# Tuning an antibody Fv against a DUF503 protein

The starting design is an antibody Fv whose loops sit against the helices and an adjoining loop of a DUF503 domain-containing protein from unclassified Chloroflexota. Every structure and binding outcome here is predicted by computation, and none is measured.

Target: MALCYIEIKIDLPFAQNLKDKRSILTSISSRISKKYNVSIAEIDFNDVWKSAKLGMAIVAQNGRIFDSMIECITVYIETTFPEIRVSIIHKEIL

Starting design: VH: EVKLVESGGGLVKPGGSLKLSCAASGFDFDDYPMSWVRQTPEKRLEWVVSIYVLGRIYYLDSVKGRFTVSRDNARNILYLQMTSLRSEDTAMYFCARIEVYRSKRALVMDVWGAGTSVTVSS VL: DVLMTQTPLSLPVSLGDQASISCRSSQTLLDDNWRKTLDWFLQKPGQSPKLLIYKISNRASGVPDRFSGSGSGTDFTLKISRVEAEDLGVYYCFQASLGKSTFGGGTKLEIK

Predicted structure:
């Protein structure tokens, strides 16, 4: 059994205020959780409406799938929400 | 089964307005970007507009300010509100779903409707 | 804005021939950030366009292996190794983008 934790930075250049940012992040998080078995939370930049940092945790029987899952999730975010920019800034396998 | 059905086309005078509809079924409509594409009488295809899931919209320059795309995710309908119509807007209008082929990192208009005809003529 | 130039405009063939259709872009395509790539569509008479090839060389579901796409940079080619009657129609290349997108002018594949 393996656990992967990643931190993703998201840039929201079109966000107009904090309420707008929270609505966007809720939509993003809910759509990711609907499609992938991951736990997601905003972990930094709570006061900044053009940026967010999300923490995501993934559990699997075998750690060999984590790179492909991360790629799938990243591509899903980039293609479903092309208005945002996403980058992985931390990855840790436990 | 994925299905797209356009409606609302017709004959309209220059300067007039028309609202096209595209009814979608067989997929989770609100998760997909959508496009309008038109085909002129000369059989040229022109991409007109795409609308993305978070609301970003890209228009063909010649229709910007005259055409407005919108979607009703509760009813699974894509709209194209056309105003200030010109003779060069005469075309068959198709709606298309943009699908994701993740293994190839590709966004693709994979399903098209049969189209609805718009004629702008005096 | 990307201009797509497609040649020839008309391509008369006999059944069983090889066919080759060219598409040239005014800008380099293939963008790792999903910004620009190239697709091919086939429109048979009386039908809407159907996806044939996406991202230069990938066949859409159900497309026979006699269709192949290739190219890079600004120069792209669709080849049909043995033309069959169901292949007749108009072929369009398409610069696919996360923003503004552009079709080529079309190539009519028809019987001599």
């Amino acid at each position: 059994m393996a656990l992967c934790y990643i931190e993703i930075k998201i840039d929201l250049p079109f966000a107009q205020n904090l309420k707008d940012k929270r609505s966007i992040l809720t939509s993003i998080s809910s759509r990711i959780s609907k499609k992938y078995n991951v736990s997601i939370a905003e972990i930094d930049f709570n006061d900044v409406w053009k940026s967010a940092k999300l923490g995501m945790a993934i559990v699997a029987q075998n750690g060999r799938i984590f790179d492909s899952m991360i790629e799938c999730i990243t591509v899903y975010i980039e293609t479903t929400f092309p208005e945002i920019r996403v980058s992985i800034i931390h990855k840790e396998i436990l | 089964e994925v299905k797209l059905v356009e409606s609302g086309g017709g004959l309209v005078k220059p300067g007039g307005s028309l609202k096209l509809s595209c009814a979608a079924s067989g997929f989770d409509f609100d998760d997909y970007p959508m496009s309008w594409v038109r085909q002129t009488p000369e059989k040229r295809l022109e991409w007109v507009v795409s609308i993305y899931v978070l609301g970003r919209i890209y228009y063909l320059d010649s229709v910007k300010g005259r055409f407005t795309v919108s979607r009703d995710n509760a009813r699974n309908i894509l709209y194209l509100q056309m105003t200030s119509l010109r003779s060069e807007d005469t075309a068959m209008y198709f709606c298309a779903r943009i699908e994701v082929y993740r293994s190839k990192r590709a966004l693709v208009m994979d399903v098209w409707g049969a189209g609805t005809s718009v004629t702008v003529s005096s | 804005d990307v201009l797509m130039t497609q040649t020839p405009l008309s391509l008369p063939v006999s059944l069983g021939d090889q066919a080759s259709i060219s598409c040239r872009s005014s800008q380099t395509l293939l963008d790792d950030n999903w910004r620009k790539t190239l697709d091919w569509f086939l429109q048979k008479p009386g039908q809407s366009p159907k996806l044939l090839i996406y991202k230069i060389s990938n066949r859409a579901s159900g497309v026979p292996d006699r269709f192949s796409g290739s190219g890079s940079g600004t120069d792209f080619t669709l080849k049909i190794s043995r033309v069959e009657a169901e292949d007749l129609g108009v072929y369009y290349c398409f610069q696919a983008s996360l923003g503004k997108s552009t079709f080529g002018g079309g190539t009519k594949l028809e019987i001599k």

Heavy-chain residues carry the prefix H:, light-chain residues L:, and target residues none. Numbering runs sequentially along each chain.

In CDR-H1, H:D31 forms a salt bridge with R31. In CDR-H2, H:V53 and H:L54 lie against F81. CDR-H3 covers V75 and T79, with H:R105 pairing with E71 and E78. From the light chain, L:W34 meets T79 and L:L98 meets P82. This design is the first baseline.

## 1. H:Y52→R

What happens when arginine replaces this CDR-H2 tyrosine?

The variant is predicted to bind about as well, so the baseline stays. The tyrosine ring rests on P82, whereas arginine only grazes E83. New hydrogen bonds from H:R102 to T79 and T80 may offset the lost packing.

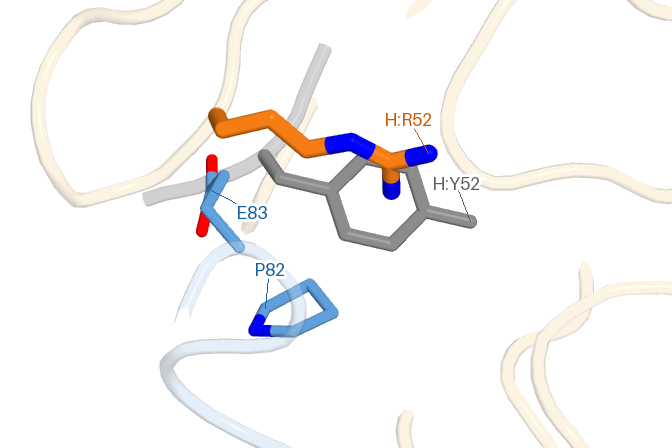
H:Y52→R near P82 and E83, with the old side chain gray, the new one orange and target residues blue. Here and below, any dashes link polar atoms that lie close in one sampled model; the description keeps to bonds found in a majority of the models.

## 2. H:V53→L

How does a longer nonpolar side chain fare at this CDR-H2 position?

It is predicted to bind more tightly and becomes the baseline. Valine touches R31, T80 and F81, while leucine keeps only R31. However, H:L54 now reaches I24, and H:R102 hydrogen-bonds to T79 and the Y76 backbone. The benefit may lie in how leucine seats the surrounding loops.

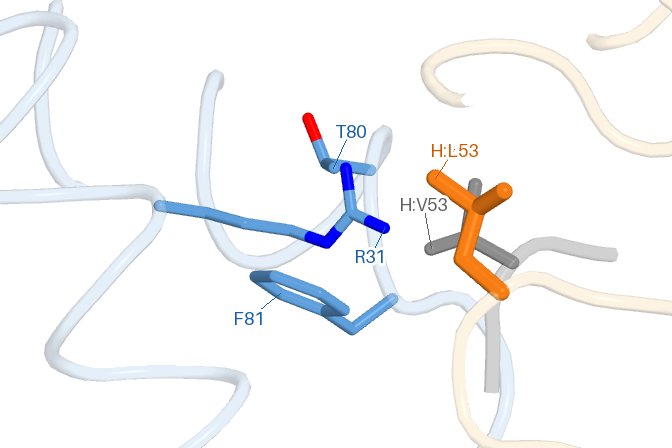
H:V53→L with R31, T80 and F81.

## 3. L:N33→K

Does adding a positive charge to CDR-L1 matter?

Predicted binding is essentially unchanged, and the swap is dropped. Asparagine and lysine both merely brush R85, so the charge finds no real partner. H:R102 loses its contact with V75 at no evident cost.

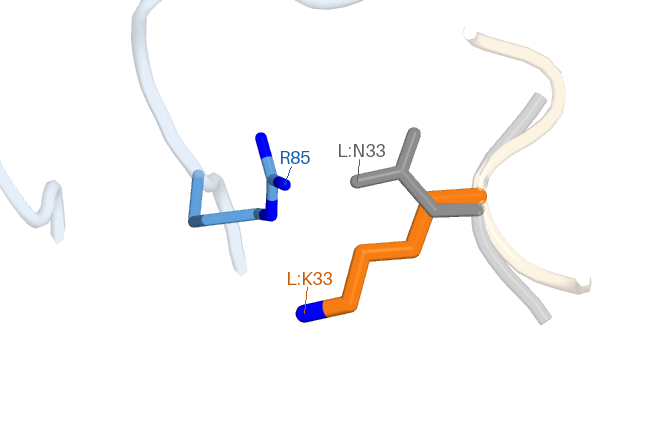
L:N33→K beside R85.

## 4. L:R35→N

What follows from trading a CDR-L1 arginine for a short amide?

The variant is expected to be a weaker binder and is set aside. Despite lying against the like-charged R85, arginine hydrogen-bonds to the backbone of P82 and I84. Asparagine makes no lasting contact, and H:R102 also loses its bonds to Y76 and T79. These losses, without enough compensation, plausibly explain the decline.

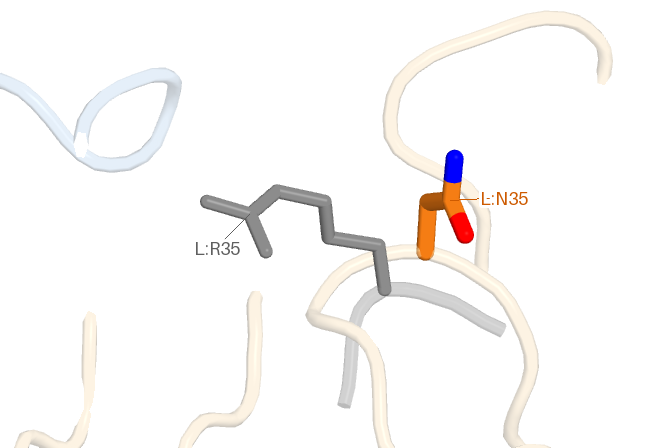
L:R35→N, with the old binder laid onto the new pose and no target residue close enough to draw.

## 5. H:Y52→E/H:L54→H

How does CDR-H2 respond to a glutamate and a histidine together?

By the model, this variant is far less likely to bind, so the baseline stands. H:Y52 lies on P82 and E83, and H:L54 nestles among I24, I28, F81 and E83. With both replaced, no reliable docking emerges. Polar groups probably suit this largely greasy patch poorly, though the two effects cannot be separated here.

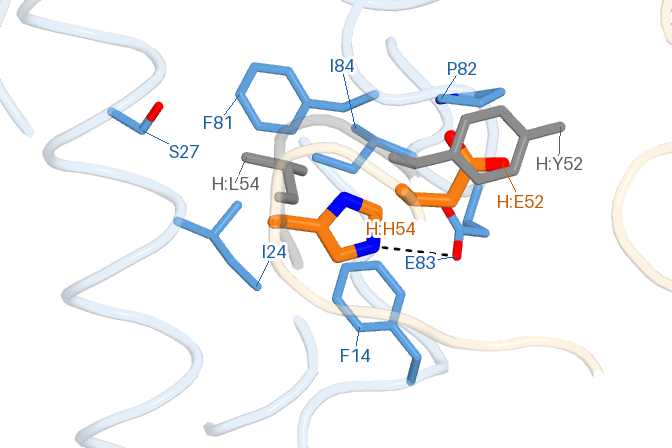
H:Y52→E/H:L54→H near F14, I24, F81, P82 and E83.

## 6. L:N33→D

What does an acid of similar shape do in place of this CDR-L1 asparagine?

The design is predicted to bind better, and the swap is carried forward. Aspartate, like asparagine, only skims R85, and H:R102 loses its contact with V75. Although aspartate and R85 carry opposite charges, no salt bridge appears, so the contacts leave the gain unexplained.

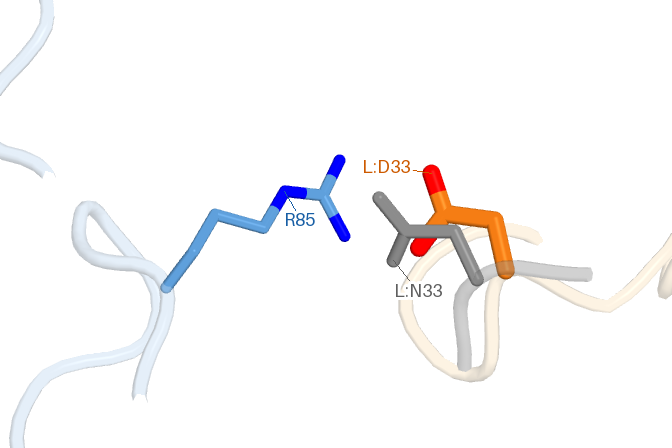
L:N33→D beside R85.

## 7. H:R105→S/L:L98→H

What comes of pairing a serine in CDR-H3 with a histidine in CDR-L3?

The variant is predicted to bind much more weakly, and neither swap is kept. Serine gives up the arginine's salt bridge to E78, and histidine lies on E83 where leucine lay on P82. The pose shifts, with H:D31 trading R31 for K35. Either swap, or both, could be responsible.

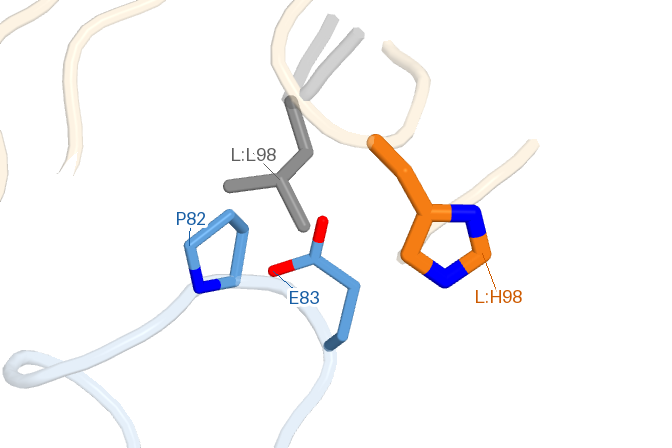
L:L98→H with P82 and E83.

## 8. L:R35→N

How does this asparagine fare now that L:D33 is nearby?

It is again predicted to bind worse, leaving the baseline unchanged. The arginine's bonds to the P82 and I84 backbone disappear, as do those from H:R102 to Y76 and T79. H:D28 and H:D31 gain salt bridges to K35, and H:D31 bonds to Y76, but these apparently fall short of compensating.

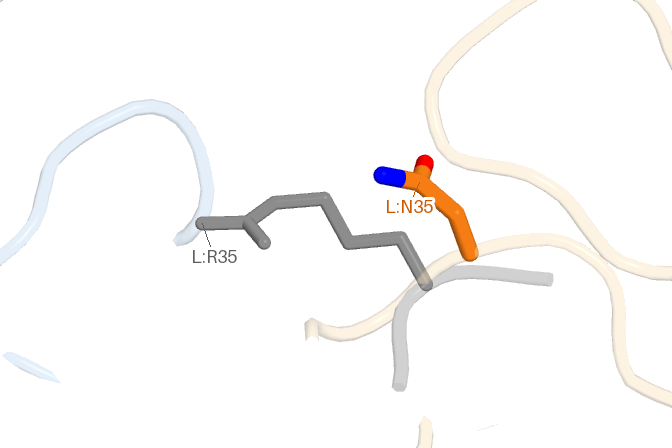
L:R35→N, with the old binder overlaid on the new pose and no target residue in drawing range.

## 9. H:K104→T/H:L107→I/L:R35→N

What if the same asparagine arrives with two CDR-H3 swaps?

The combination is expected to be a stronger binder, and all three swaps enter the baseline. Neither lysine nor threonine holds a target contact at H:104, and isoleucine at H:107 rests on P82 as leucine did. The pose shifts, with the same main losses and gains as in variant 8.

Since L:R35→N alone is unfavorable, one or both CDR-H3 swaps seem to tip the balance. Their β-branched side chains might alter the loop's shape, but the contacts do not show why the outcome differs.

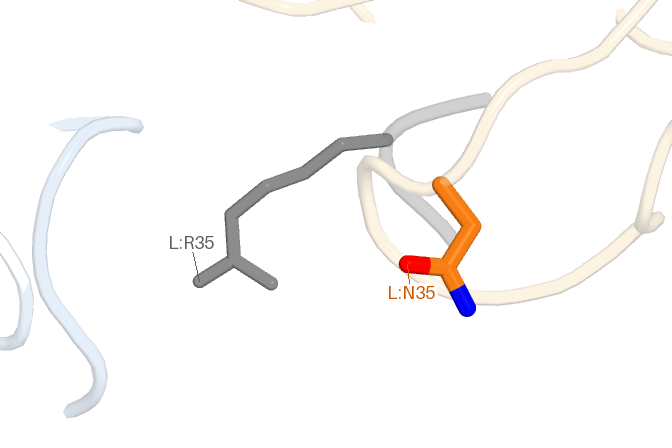
L:R35→N, with the old binder superposed on the new pose and no target residue near enough to show.

## 10. H:L53→R

What does a long, charged side chain do at this CDR-H2 position?

The model makes this variant less likely to bind, so leucine stays. In the current baseline, leucine touches R31, T80 and F81. Arginine keeps the latter two but brings its positive charge close to R31, which suggests repulsion.

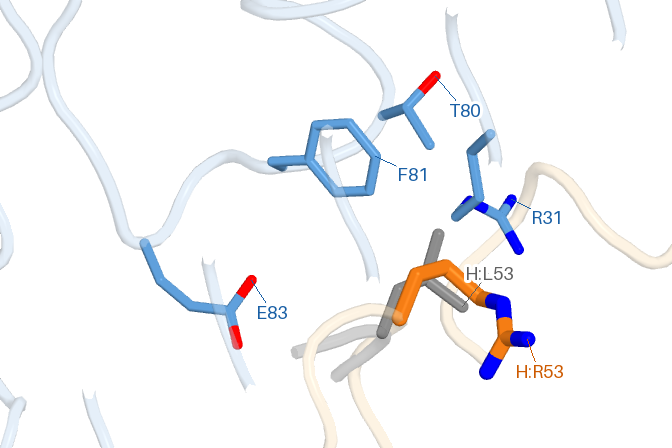
H:L53→R among R31, T80, F81 and E83.

## 11. H:D31→V/H:Y52→E/H:L54→N

What results from making CDR-H1 less polar and CDR-H2 more so?

A far weaker binder is expected, and the variant is discarded. In the baseline, H:D31 pairs with R31 and K35 and bonds to Y76, H:Y52 covers P82 and E83, and H:L54 sits in the hydrophobic patch. The model cannot place the variant with confidence. Lost charge pairing and lost nonpolar packing may both contribute.

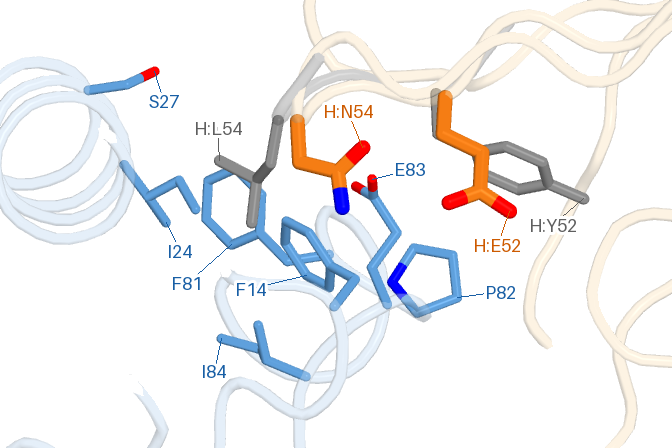
H:Y52→E/H:L54→N laid onto the earlier design's pose, near F14, I24, F81, P82 and E83.

## 12. L:L98→R

How does arginine compare with leucine in CDR-L3?

It is predicted to bind more weakly and is not retained. Leucine lies against P82 and E83, whereas arginine hydrogen-bonds to the P82 backbone. Nonpolar contact with the proline ring seems to be worth more, consistent with the histidine that also leaves P82 in variant 7.

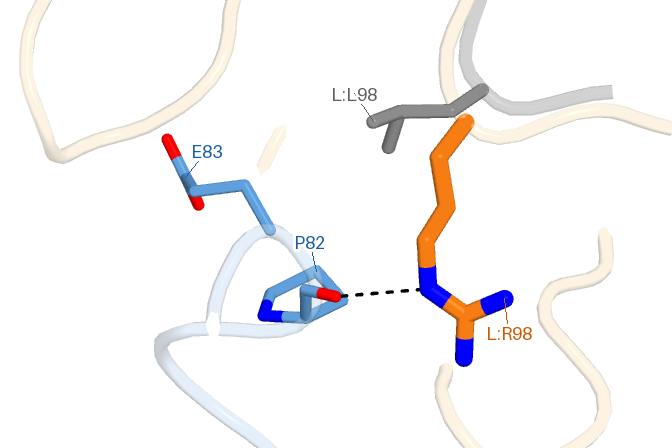
L:L98→R next to P82 and E83.

## 13. H:L54→N

What does this CDR-H2 asparagine do by itself?

The variant is predicted to bind far worse, so the baseline holds. Leucine contacts F14, I24, I28, F81 and E83, with a backbone hydrogen bond to E83. Asparagine yields no dependable binding arrangement. The two are similar in size, so the likely problem is burying an amide among hydrophobic groups. This swap alone could account for variant 11.

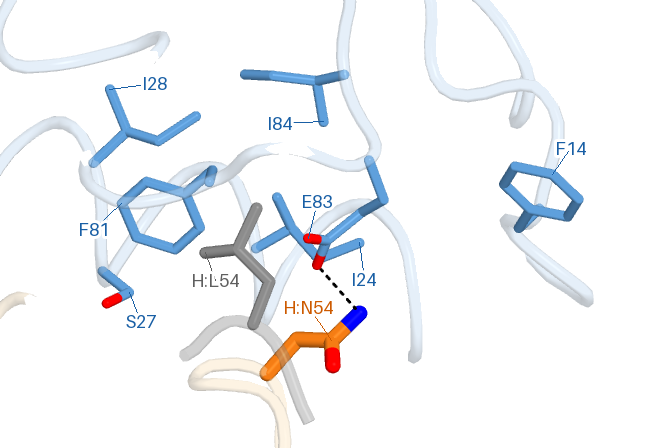
H:L54→N amid F14, I24, I28, F81 and I84.

## 14. H:D31→Y/H:V100→I/H:R102→L

How do more hydrophobic residues fare in CDR-H1 and CDR-H3?

Binding becomes much less likely, by the model, and none of the swaps is kept. They remove the charges that pair H:D31 with R31 and K35, and H:R102 with E71 and E78. They also add bulk where H:V100 meets T79 and P82. The predicted docking is uncertain, so the lost salt bridges are only a plausible cause.

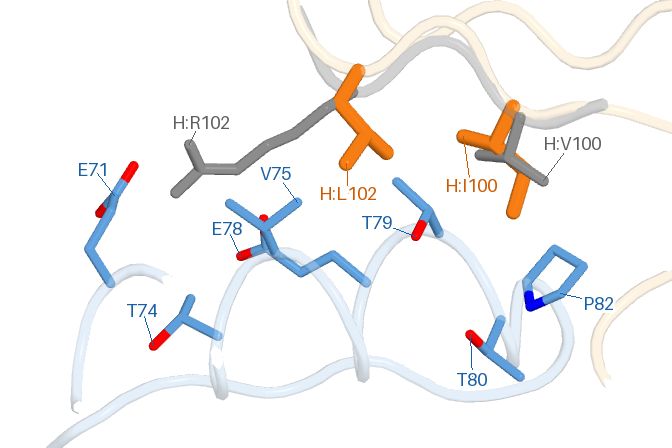
H:V100→I/H:R102→L laid onto the earlier design's pose, with E71, V75, E78, T79 and P82.

## 15. H:D30→N/H:L54→F/H:G55→S

What about an amide in CDR-H1 with two larger residues in CDR-H2?

This variant is expected to be a much weaker binder and is dropped. The model finds no convincing placement for it. Asparagine cannot reproduce the H:D30 salt bridge to R31, phenylalanine may crowd the leucine's site, and serine may constrain the loop where glycine grazes E83. No variant isolates any of these swaps.

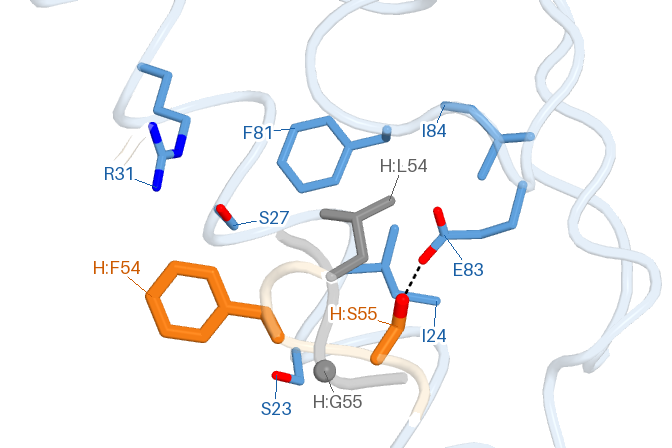
H:L54→F/H:G55→S near I24, S27, R31, F81 and E83.

## 16. H:E99→K/L:D33→K

What happens when acids in CDR-H3 and CDR-L1 both become lysines?

The design is predicted to bind far more tightly and becomes the baseline. H:99 has no steady hold on the target before or after. Where L:D33 only skimmed R85, L:K33 lies against P13 and F14 and makes a backbone hydrogen bond to R85. Its neighbors join in: L:D32 and L:N35 bond to R85, and L:W34 meets F14.

This fuller engagement of CDR-L1 is a plausible explanation. Yet lysine at L:33 is neutral in variant 3, so the gain may depend on H:K99 or on swaps adopted in between.

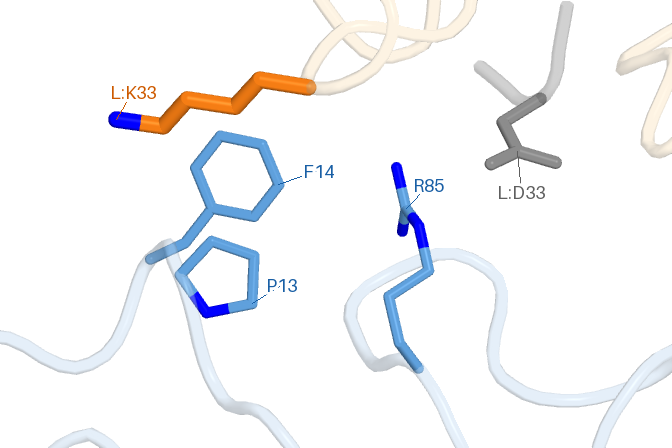
L:D33→K with P13, F14 and R85, the old binder laid onto the new pose.

## 17. H:L53→A

What is the effect of trimming this CDR-H2 side chain to a methyl group?

The variant is predicted to bind worse, and leucine remains. Alanine still touches F81 and adds a backbone hydrogen bond to R31. However, backbone bonds from H:L54 and H:R56 to E83, and from L:K33 to R85, are lost. As in variant 2, leucine may help by positioning other residues.

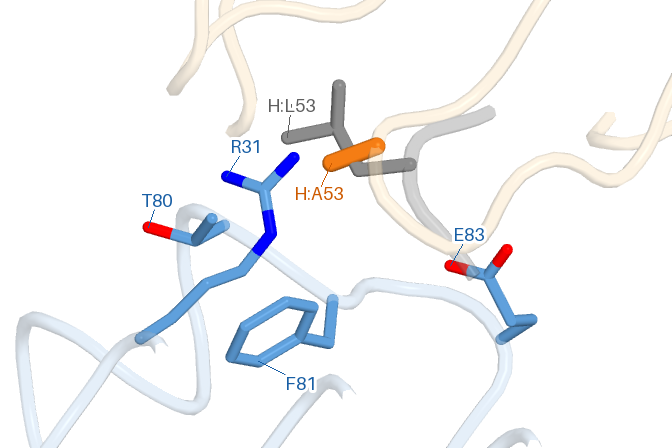
H:L53→A with R31, T80, F81 and E83.

## What this target wants from a binder

The best design overall is variant 16, predicted to bind far better than the start. It carries H:V53→L/H:E99→K/H:K104→T/H:L107→I/L:N33→K/L:R35→N.

Final design: VH: EVKLVESGGGLVKPGGSLKLSCAASGFDFDDYPMSWVRQTPEKRLEWVVSIYLLGRIYYLDSVKGRFTVSRDNARNILYLQMTSLRSEDTAMYFCARIKVYRSTRAIVMDVWGAGTSVTVSS VL: DVLMTQTPLSLPVSLGDQASISCRSSQTLLDDKWNKTLDWFLQKPGQSPKLLIYKISNRASGVPDRFSGSGSGTDFTLKISRVEAEDLGVYYCFQASLGKSTFGGGTKLEIK

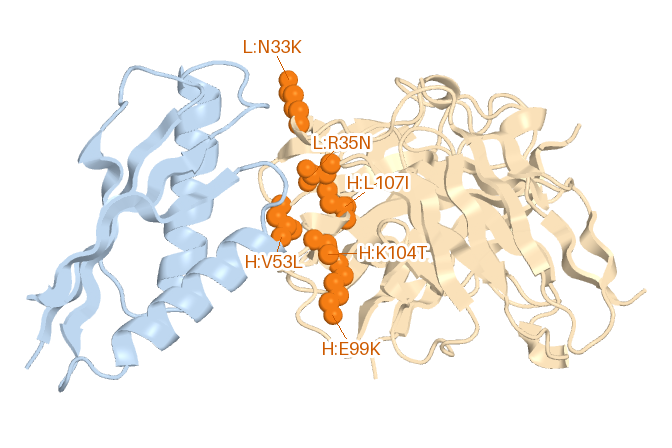
The whole final complex, with the target pale blue, the binder pale orange and side chains that differ from the start as orange spheres.

The predictions favor a nonpolar center. The clearest requirement is leucine at H:54, against I24, I28, F81 and I84. Leucine is also preferred to valine, arginine and alanine at H:53, and to arginine at L:98, where it joins H:Y52, H:V100 and H:I107 around P82.

Around that center they favor complementary charges: aspartates at H:28, H:30 and H:31 facing R31 and K35, and arginine at H:102 facing E71 and E78. They also favor a CDR-L1 that lies against P13 and F14 and hydrogen-bonds to R85. Support for these outer features comes from modelled contacts and combined swaps, so individual contributions are less certain.

The predictions argue against a polar side chain at H:54, a positive charge beside R31, and combinations that strip away salt bridges. Swaps at L:33 and L:35 are best judged in context, because their predicted outcomes vary with the swaps that accompany them.